# Fitting a nanobody to a charged helical surface

A surface rich in lysine, arginine and glutamate is comfortable in water. A binder must make up for the water it displaces by pairing charges, supplying hydrogen bonds and covering exposed hydrocarbon. A largely helical site on an OsmC family peroxiredoxin from a Spirochaetales bacterium poses this problem for a 121-residue nanobody.

Target sequence: MSSKTHIKTVYGHGEDGQLINDTGATLPLGVSADRFSPYQMLLGALSYCLYSTHVSLAEKMSVEHTEVVIDVTGTKRDAKVSTLEHVMVDVVGKGVTDQKKFERAFEIATRYCSVFNTISQVAKIEWNISYE

Starting nanobody: QVQLVESGGGSVQAGGSLRLSCAASGVISDILSMGWFRQAPGKQREFVAAIFSGSGSTYYADSVKGRFTITRDNAKNTMYLQMDSLKPEDTAVYYCNAEVLGEGPDVDDYWGQGTQVTVSS

A model of the two together, with the target as the first chain:
């Protein structure tokens, strides 16, 4: 069964706007320091997709953490249309109870995360995991 | 399906070195990690070392840390275990292992035939 995802964006004058989900939650869009750019949203979607897929798997493996920090850096092609060429995902797992199982869950997550697999049609994605 | 073929086992005196190899073939893209387990006579199979396909992260059993090194040659789809400072306690049949993505989030283990390592005093 295919599923749909729906969002709405609303703009006034200029580039500032909002992304709105079906229940009314908002994400600020624009060029101001307190707003998100298109690429920031794309990279944020990758980060969240990876974490949410990973944590579901890690929970089934009885692996816990206190915090996970994910830094995502994208590099655009030097081309007329500057699509993503390379993405680096730096993961820090804090308070991880079993690093080997945490790593396994992340490896599986990269295969099942739809946003990861969507982006990898056009960009190389590399990752590194460290622990504190 | 994944096939694993080990080589490099043999006999060595304590303090010596050996290098094990494991060549993987078949559906390589489904491999999540490769590694080594060992089994001495009358004992249960125990974990030795592993390397993850994506991150390249390595993990070792406490009993081999600092003495064994696991590496992978991606061009040859071959994994190596360099075993230095060998002890008689390392005597065992060493099995190459691959954790392979199965149905859904399940992981299936594939095993090689095993290669004997004997360390004499």
């Amino acid at each position: 069964m295919s599923s749909k995802t729906h969002i709405k964006t609303v703009y006034g004058h200029g580039e500032d706007g909002q992304l709105i989900n079906d229940t009314g939650a908002t994400l600020p869009l624009g060029v101001s320091a307190d707003r998100f750019s298109p690429y920031q949203m794309l990279l944020g979607a990758l980060s969240y997709c990876l974490y949410s897929t990973h944590v579901s798997l890690a929970e089934k493996m009885s692996v816990e953490h206190t915090e996970v920090v994910i830094d995502v850096t994208g590099t655009k092609r030097d081309a007329k249309v500057s699509t993503l060429e390379h993405v680096m995902v730096d993961v820090v797992g804090k308070g991880v109870t079993d690093q080997k199982k945490f790593e396994r869950a992340f490896e599986i997550a990269t295969r099942y995360c739809s946003v990861f697999n969507t982006i990898s049609q056009v960009a190389k994605i590399e990752w590194n995991i460290s622990y504190e | 399906q994944v096939q694993l073929v080990e080589s490099g086992g043999g006999s060595v005196q304590a303090g010596g070195s050996l290098r094990l190899s494991c060549a993987a073939s078949g559906v390589i893209s489904d491999i999540l990690s490769m590694g080594w387990f060992r089994q001495a006579p009358g004992k249960q199979r125990e974990f030795v070392a592993a390397i993850f396909s994506g991150s390249g992260s390595t993990y070792y059993a406490d009993s081999v840390k600092g003495r064994f090194t696991i590496t992978r040659d991606n061009a040859k789809n071959t994994m190596y275990l360099q075993m230095d400072s060998l002890k008689p306690e390392d005597t065992a049949v060493y099995y190459c292992n691959a954790e392979v993505l199965g149905e859904g989030p399940d992981v299936d283990d594939y095993w090689g035939q095993g290669t004997q390592v004997t360390v004499s005093s």

All structures and outcomes here are predictions, with no binding measurements behind them. Numbering is sequential along each chain, without an antibody scheme. Each mutant is made from, and compared with, the best design so far, called the parent. The first parent cannot be placed reliably on the target.

## 1. D30S/G104D

D30S/G104D is predicted to have a neutral influence on binding. The binder loses a carboxylate in CDR1 and gains one in CDR3. Its placement stays uncertain, and neither substitution is kept.

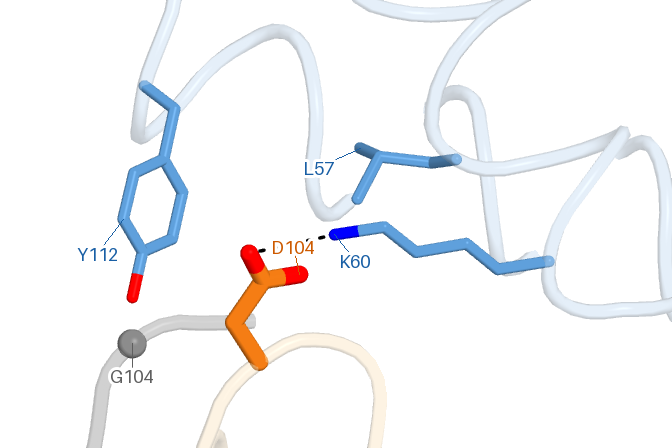
G104D with target Leu57, Lys60 and Tyr112; close-ups show old side chains in gray, new ones in orange and target residues in blue. Dashes in these pictures mark polar contacts in a single prediction; a bond that most other predictions lack is treated as absent in the text.

## 2. S29Q/G54F

Once S29Q/G54F is introduced, the modelled interaction weakens. Both substitutions add bulk, in CDR1 and CDR2 respectively, but no dependable contacts show which is responsible.

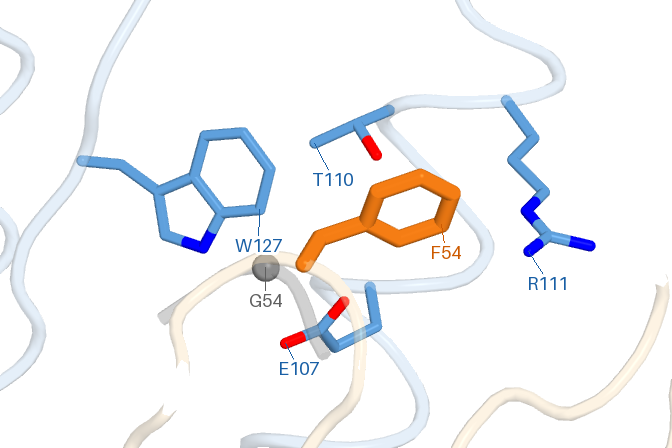
G54F with target Glu107, Thr110, Arg111 and Trp127.

## 3. F52Y/Y59L

If the binder takes on F52Y/Y59L, its predicted engagement is impaired. CDR2 gains a hydroxyl at one position and loses an aromatic ring at another. The binding geometry remains unresolved, as does the cause.

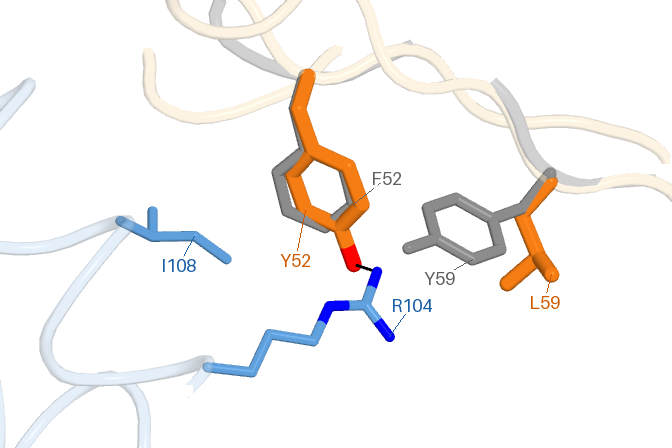
F52Y/Y59L with target Arg104 and Ile108.

## 4. L32I/Y59H

For L32I/Y59H, the prediction is essentially unchanged binding. Contacts do emerge: Ile32 in CDR1 rests against target Ile108 and Arg111, and His59 in CDR2 hydrogen-bonds to target Glu103. A plausible interface alone is no improvement, so the parent stays.

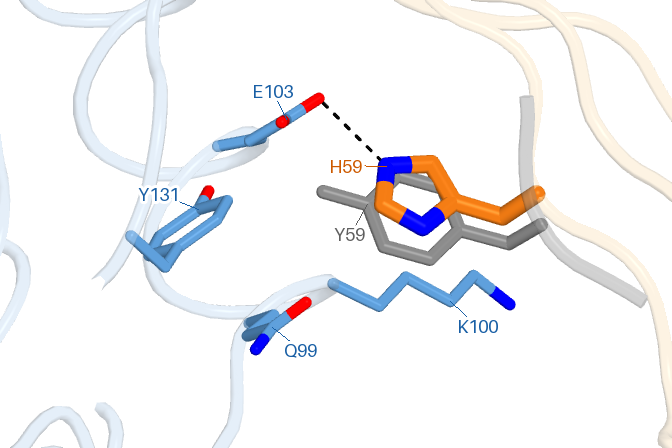
Y59H with target Gln99, Lys100, Glu103 and Tyr131.

## 5. S57H/Y59T/G104L

Introduce S57H/Y59T/G104L and the computed result is a decline in binding. CDR2 gains one ring and loses another, while CDR3 gives up a flexible glycine. No reliable complex is available to separate these effects.

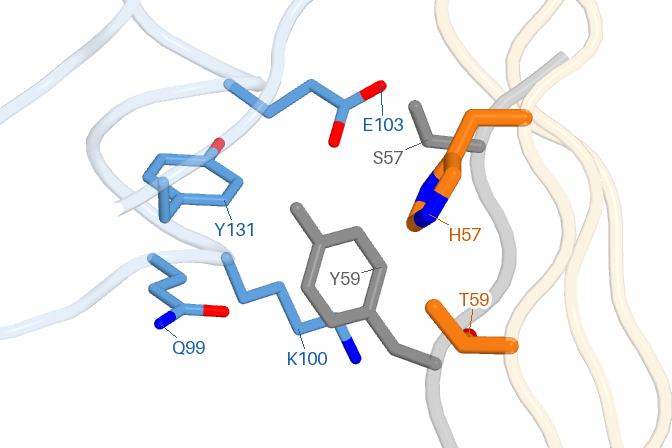
Y59T and S57H with target Gln99, Lys100, Glu103 and Tyr131.

## 6. F52Y/P105S

Predicted affinity after F52Y/P105S stands below the parent's, again with uncertain placement. Both mutants carrying F52Y fare worse, but here the loss of a rigid CDR3 proline could also be responsible.

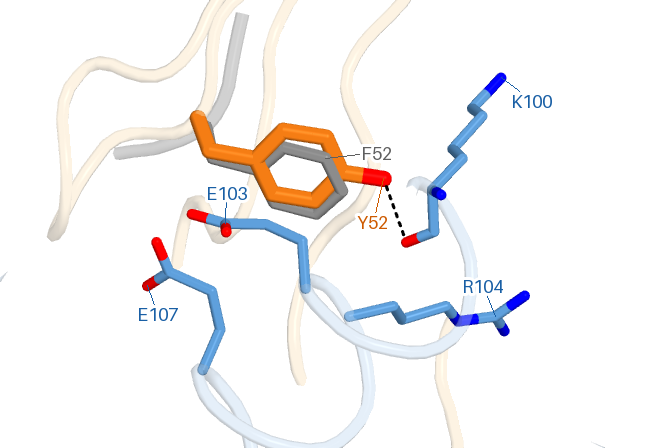
F52Y with target Lys100, Glu103, Arg104 and Glu107.

## 7. F52L

F52L is predicted to disfavor binding. Leucine keeps this CDR2 position nonpolar, so the loss suggests that the ring's size or flatness matters, although no trustworthy contacts confirm it.

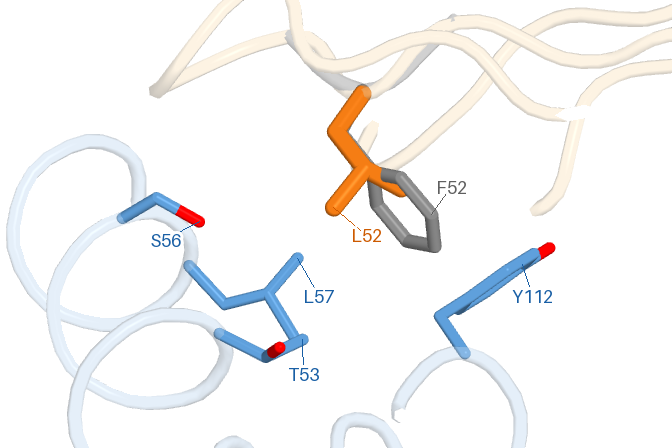
F52L with target Thr53, Ser56, Leu57 and Tyr112.

## 8. L101D/P105I

With L101D/P105I in place, the computed interaction weakens. CDR3 trades a nonpolar side chain for a charge and loses its proline. Neither new residue has an identifiable partner, leaving the cause open.

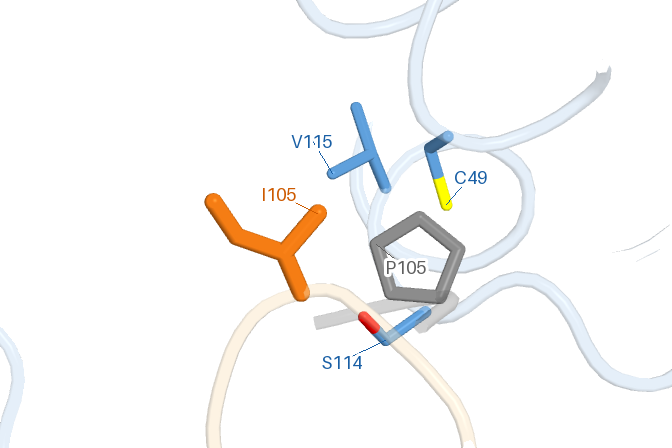
P105I with target Cys49, Ser114 and Val115.

## 9. F52D/S53R/P105E

If the binder adopts F52D/S53R/P105E, its engagement is expected to suffer. Three charges enter CDR2 and CDR3 at the expense of a phenylalanine, a serine and a proline. The model is too uncertain to single one out.

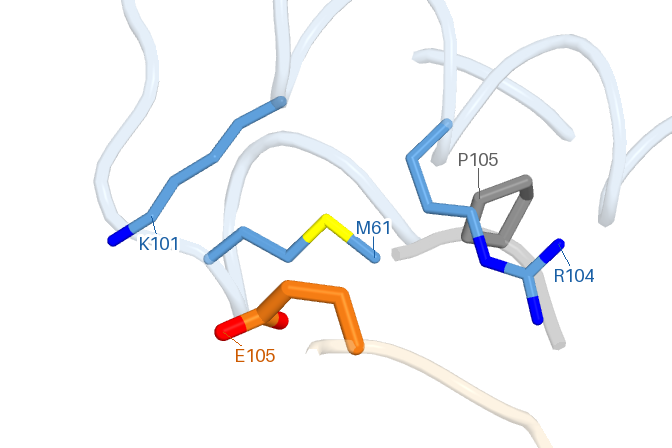
P105E with target Met61, Lys101 and Arg104.

## 10. S55F

For S55F, the prediction is reduced binding. Placement is still unreliable, but the isolated substitution suggests that this CDR2 position suits a small hydroxyl better than a large ring. The starting design remains the parent.

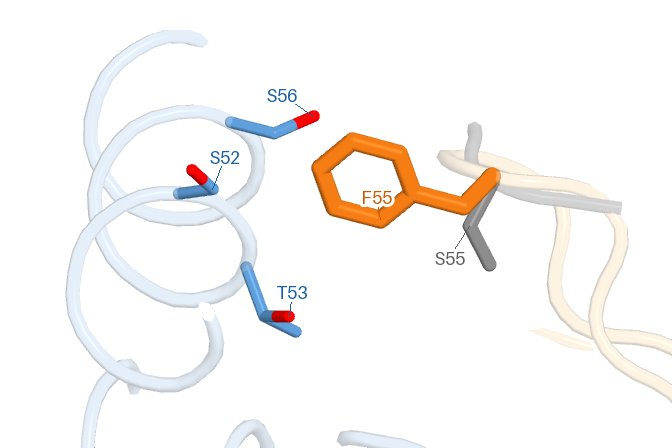
S55F with target Ser52, Thr53 and Ser56.

## 11. Y59F

Introduce Y59F and predicted binding improves greatly. The binder now settles into a defined position, with Phe59 of CDR2 lying against Gln99, Lys100 and Glu103 on a target helix.

These polar residues have hydrocarbon stems that a ring can cover. Phenylalanine presumably does so without the cost of accommodating tyrosine's hydroxyl. The earlier histidine, leucine and threonine bring no comparable gain, though each comes with other substitutions. This mutant becomes the parent.

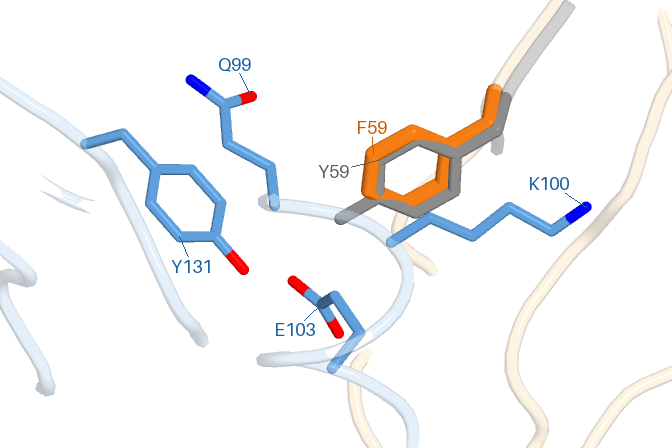
Y59F with target Gln99, Lys100, Glu103 and Tyr131.

## 12. S57L

Modelled affinity after S57L falls far below the parent's. Ser57 in CDR2 nestles against target Glu103 and hydrogen-bonds to it; with leucine, the defined binding arrangement disappears. The lost bond, the added bulk or both could explain this.

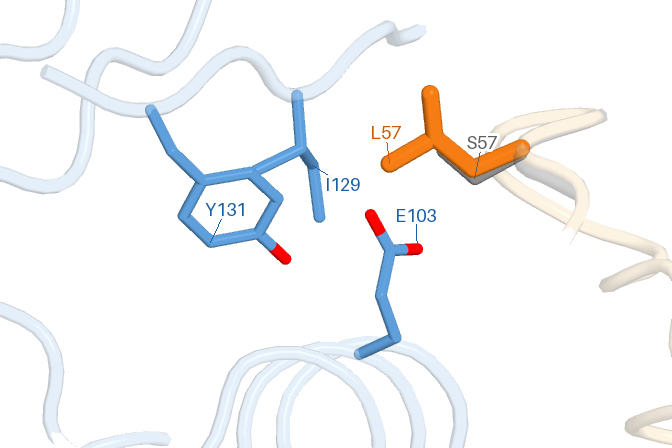
S57L with target Glu103, Ile129 and Tyr131.

## 13. S57R/E99S/L101I

S57R/E99S/L101I is predicted to disfavor binding strongly. It alters three contacts at once: Ser57's hydrogen bond to target Glu103 and, in CDR3, Glu99's salt bridge to target Arg104 and Leu101's packing against target Ile108, Arg111 and Tyr112. The mutant has no reliable placement, and any of the three could contribute.

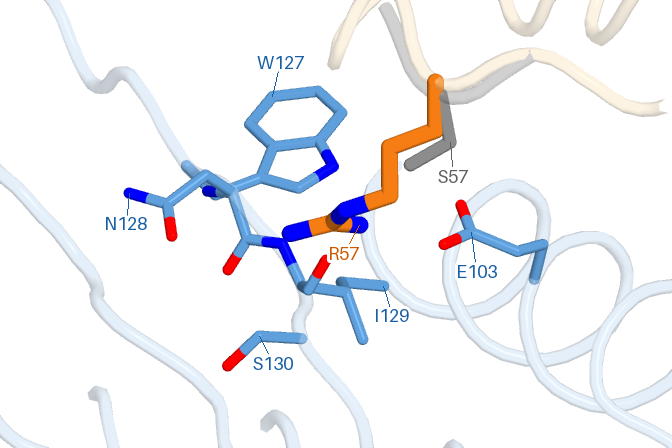
S57R with target Glu103, Trp127, Asn128, Ile129 and Ser130.

## 14. F52R

Once F52R is introduced, the predicted interaction weakens sharply. The parent's Phe52 spreads across target Lys100, Glu103, Arg104 and Glu107, whereas the mutant finds no settled position. Despite the nearby glutamates, a flexible cation appears to be a poor replacement for a flat, nonpolar ring. This agrees with the loss from F52L.

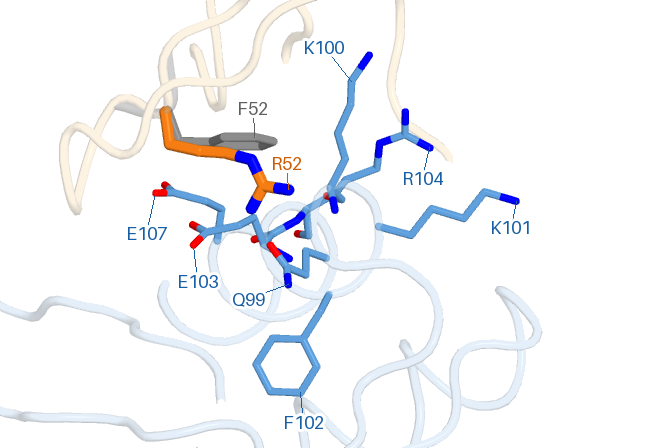
F52R with target residues Gln99 through Arg104, plus Glu107.

## 15. A50T/S53R

If the binder takes on A50T/S53R, its predicted engagement is enhanced. In CDR2, Ala50 has no lasting contact, while Thr50 reaches target Lys100. Ser53 only grazes target Glu107, and Arg53 sits near target Arg111, a like charge.

The added packing may outweigh that repulsion, but neither substitution is tested alone. Both pass into the new parent.

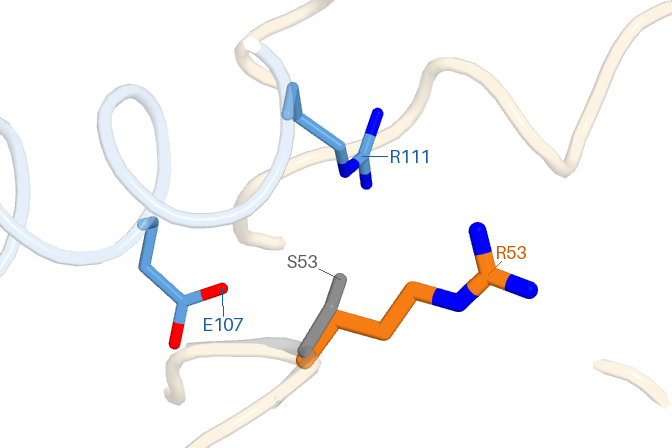
S53R with target Glu107 and Arg111.

## 16. L101R

For L101R, the prediction is greatly reduced binding. Leu101 in CDR3 covers target Ile108, Arg111 and Tyr112, but Arg101 keeps only the Arg111 contact. Binder Val107 gains packing against target Arg104, evidently too little to compensate. The likely cost is abandoning a nonpolar patch while bringing two positive charges together. The parent stays.

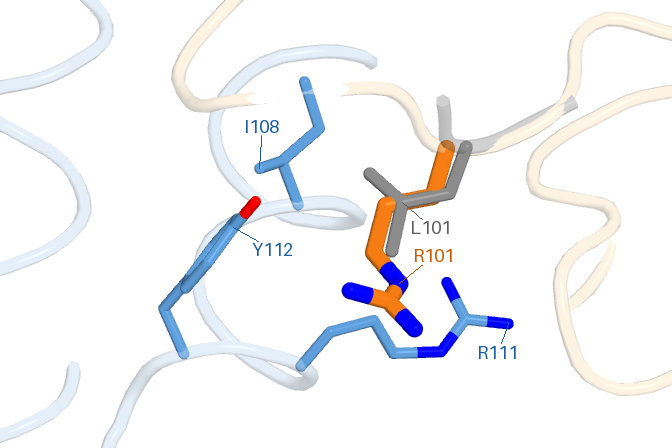
L101R with target Ile108, Arg111 and Tyr112.

## 17. D30R/L32V/S57G

Introduce D30R/L32V/S57G and computed binding improves, although the substituted residues make less contact. In CDR1, Arg30 only brushes target Arg111, as Asp30 does. Val32 keeps Leu32's contact with target Glu107 but loses Ile108 and Arg111. In CDR2, Gly57 gives up the hydrogen bond to target Glu103 and scarcely reaches it.

The gains appear elsewhere: binder Ser55 hydrogen-bonds to target Glu107, Phe59 meets target Tyr131, and Pro105 meets target Tyr112. Smaller side chains may let the loops seat better, though no single substitution can be credited. Since the Ser57 bond proves dispensable here, bulk becomes the likelier problem with S57L. All three substitutions are kept.

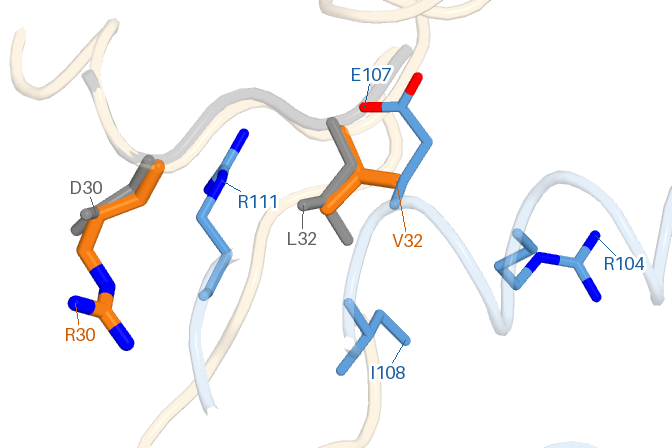
L32V and D30R with target Arg104, Glu107, Ile108 and Arg111.

## The resulting design

The best design carries D30R/L32V/A50T/S53R/S57G/Y59F. It is predicted to bind far better than the start, with moderate confidence in the modelled interface.

Final nanobody: QVQLVESGGGSVQAGGSLRLSCAASGVISRIVSMGWFRQAPGKQREFVATIFRGSGGTFYADSVKGRFTITRDNAKNTMYLQMDSLKPEDTAVYYCNAEVLGEGPDVDDYWGQGTQVTVSS

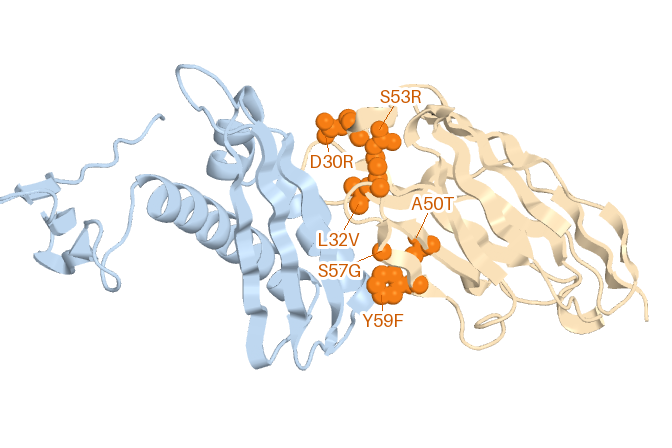
The final complex, with the target in pale blue, the binder in pale orange and side chains that differ from the start as orange spheres.

## What this target wants

The predictions favor nonpolar rings across the target's helical face. Binder Phe52 covers target Lys100, Glu103, Arg104 and Glu107, while Phe59 covers Gln99, Lys100, Glu103 and Tyr131. In CDR3, they favor a hydrophobic side chain at 101, where leucine meets target Ile108, Arg111 and Tyr112. Neighboring Pro105 rests on target Leu57 and Tyr112, though it is never tested alone.

Polar contacts complete the modelled interface. Binder Ser55 hydrogen-bonds to target Glu103 and Glu107, and binder Glu99 pairs with target Arg104. The binder's backbone adds hydrogen bonds from Ser29 and Ile31 to target Arg111, from Gly54 and Ser55 to Glu107, and from Gly104 to Tyr112.

The predictions favor keeping binder positions 55 and 57 small, and avoiding leucine or arginine at 52, tyrosine's hydroxyl at 59 and arginine at 101. Charged as this site is, the best-supported preference is for well-fitted nonpolar side chains, with small polar groups beside them.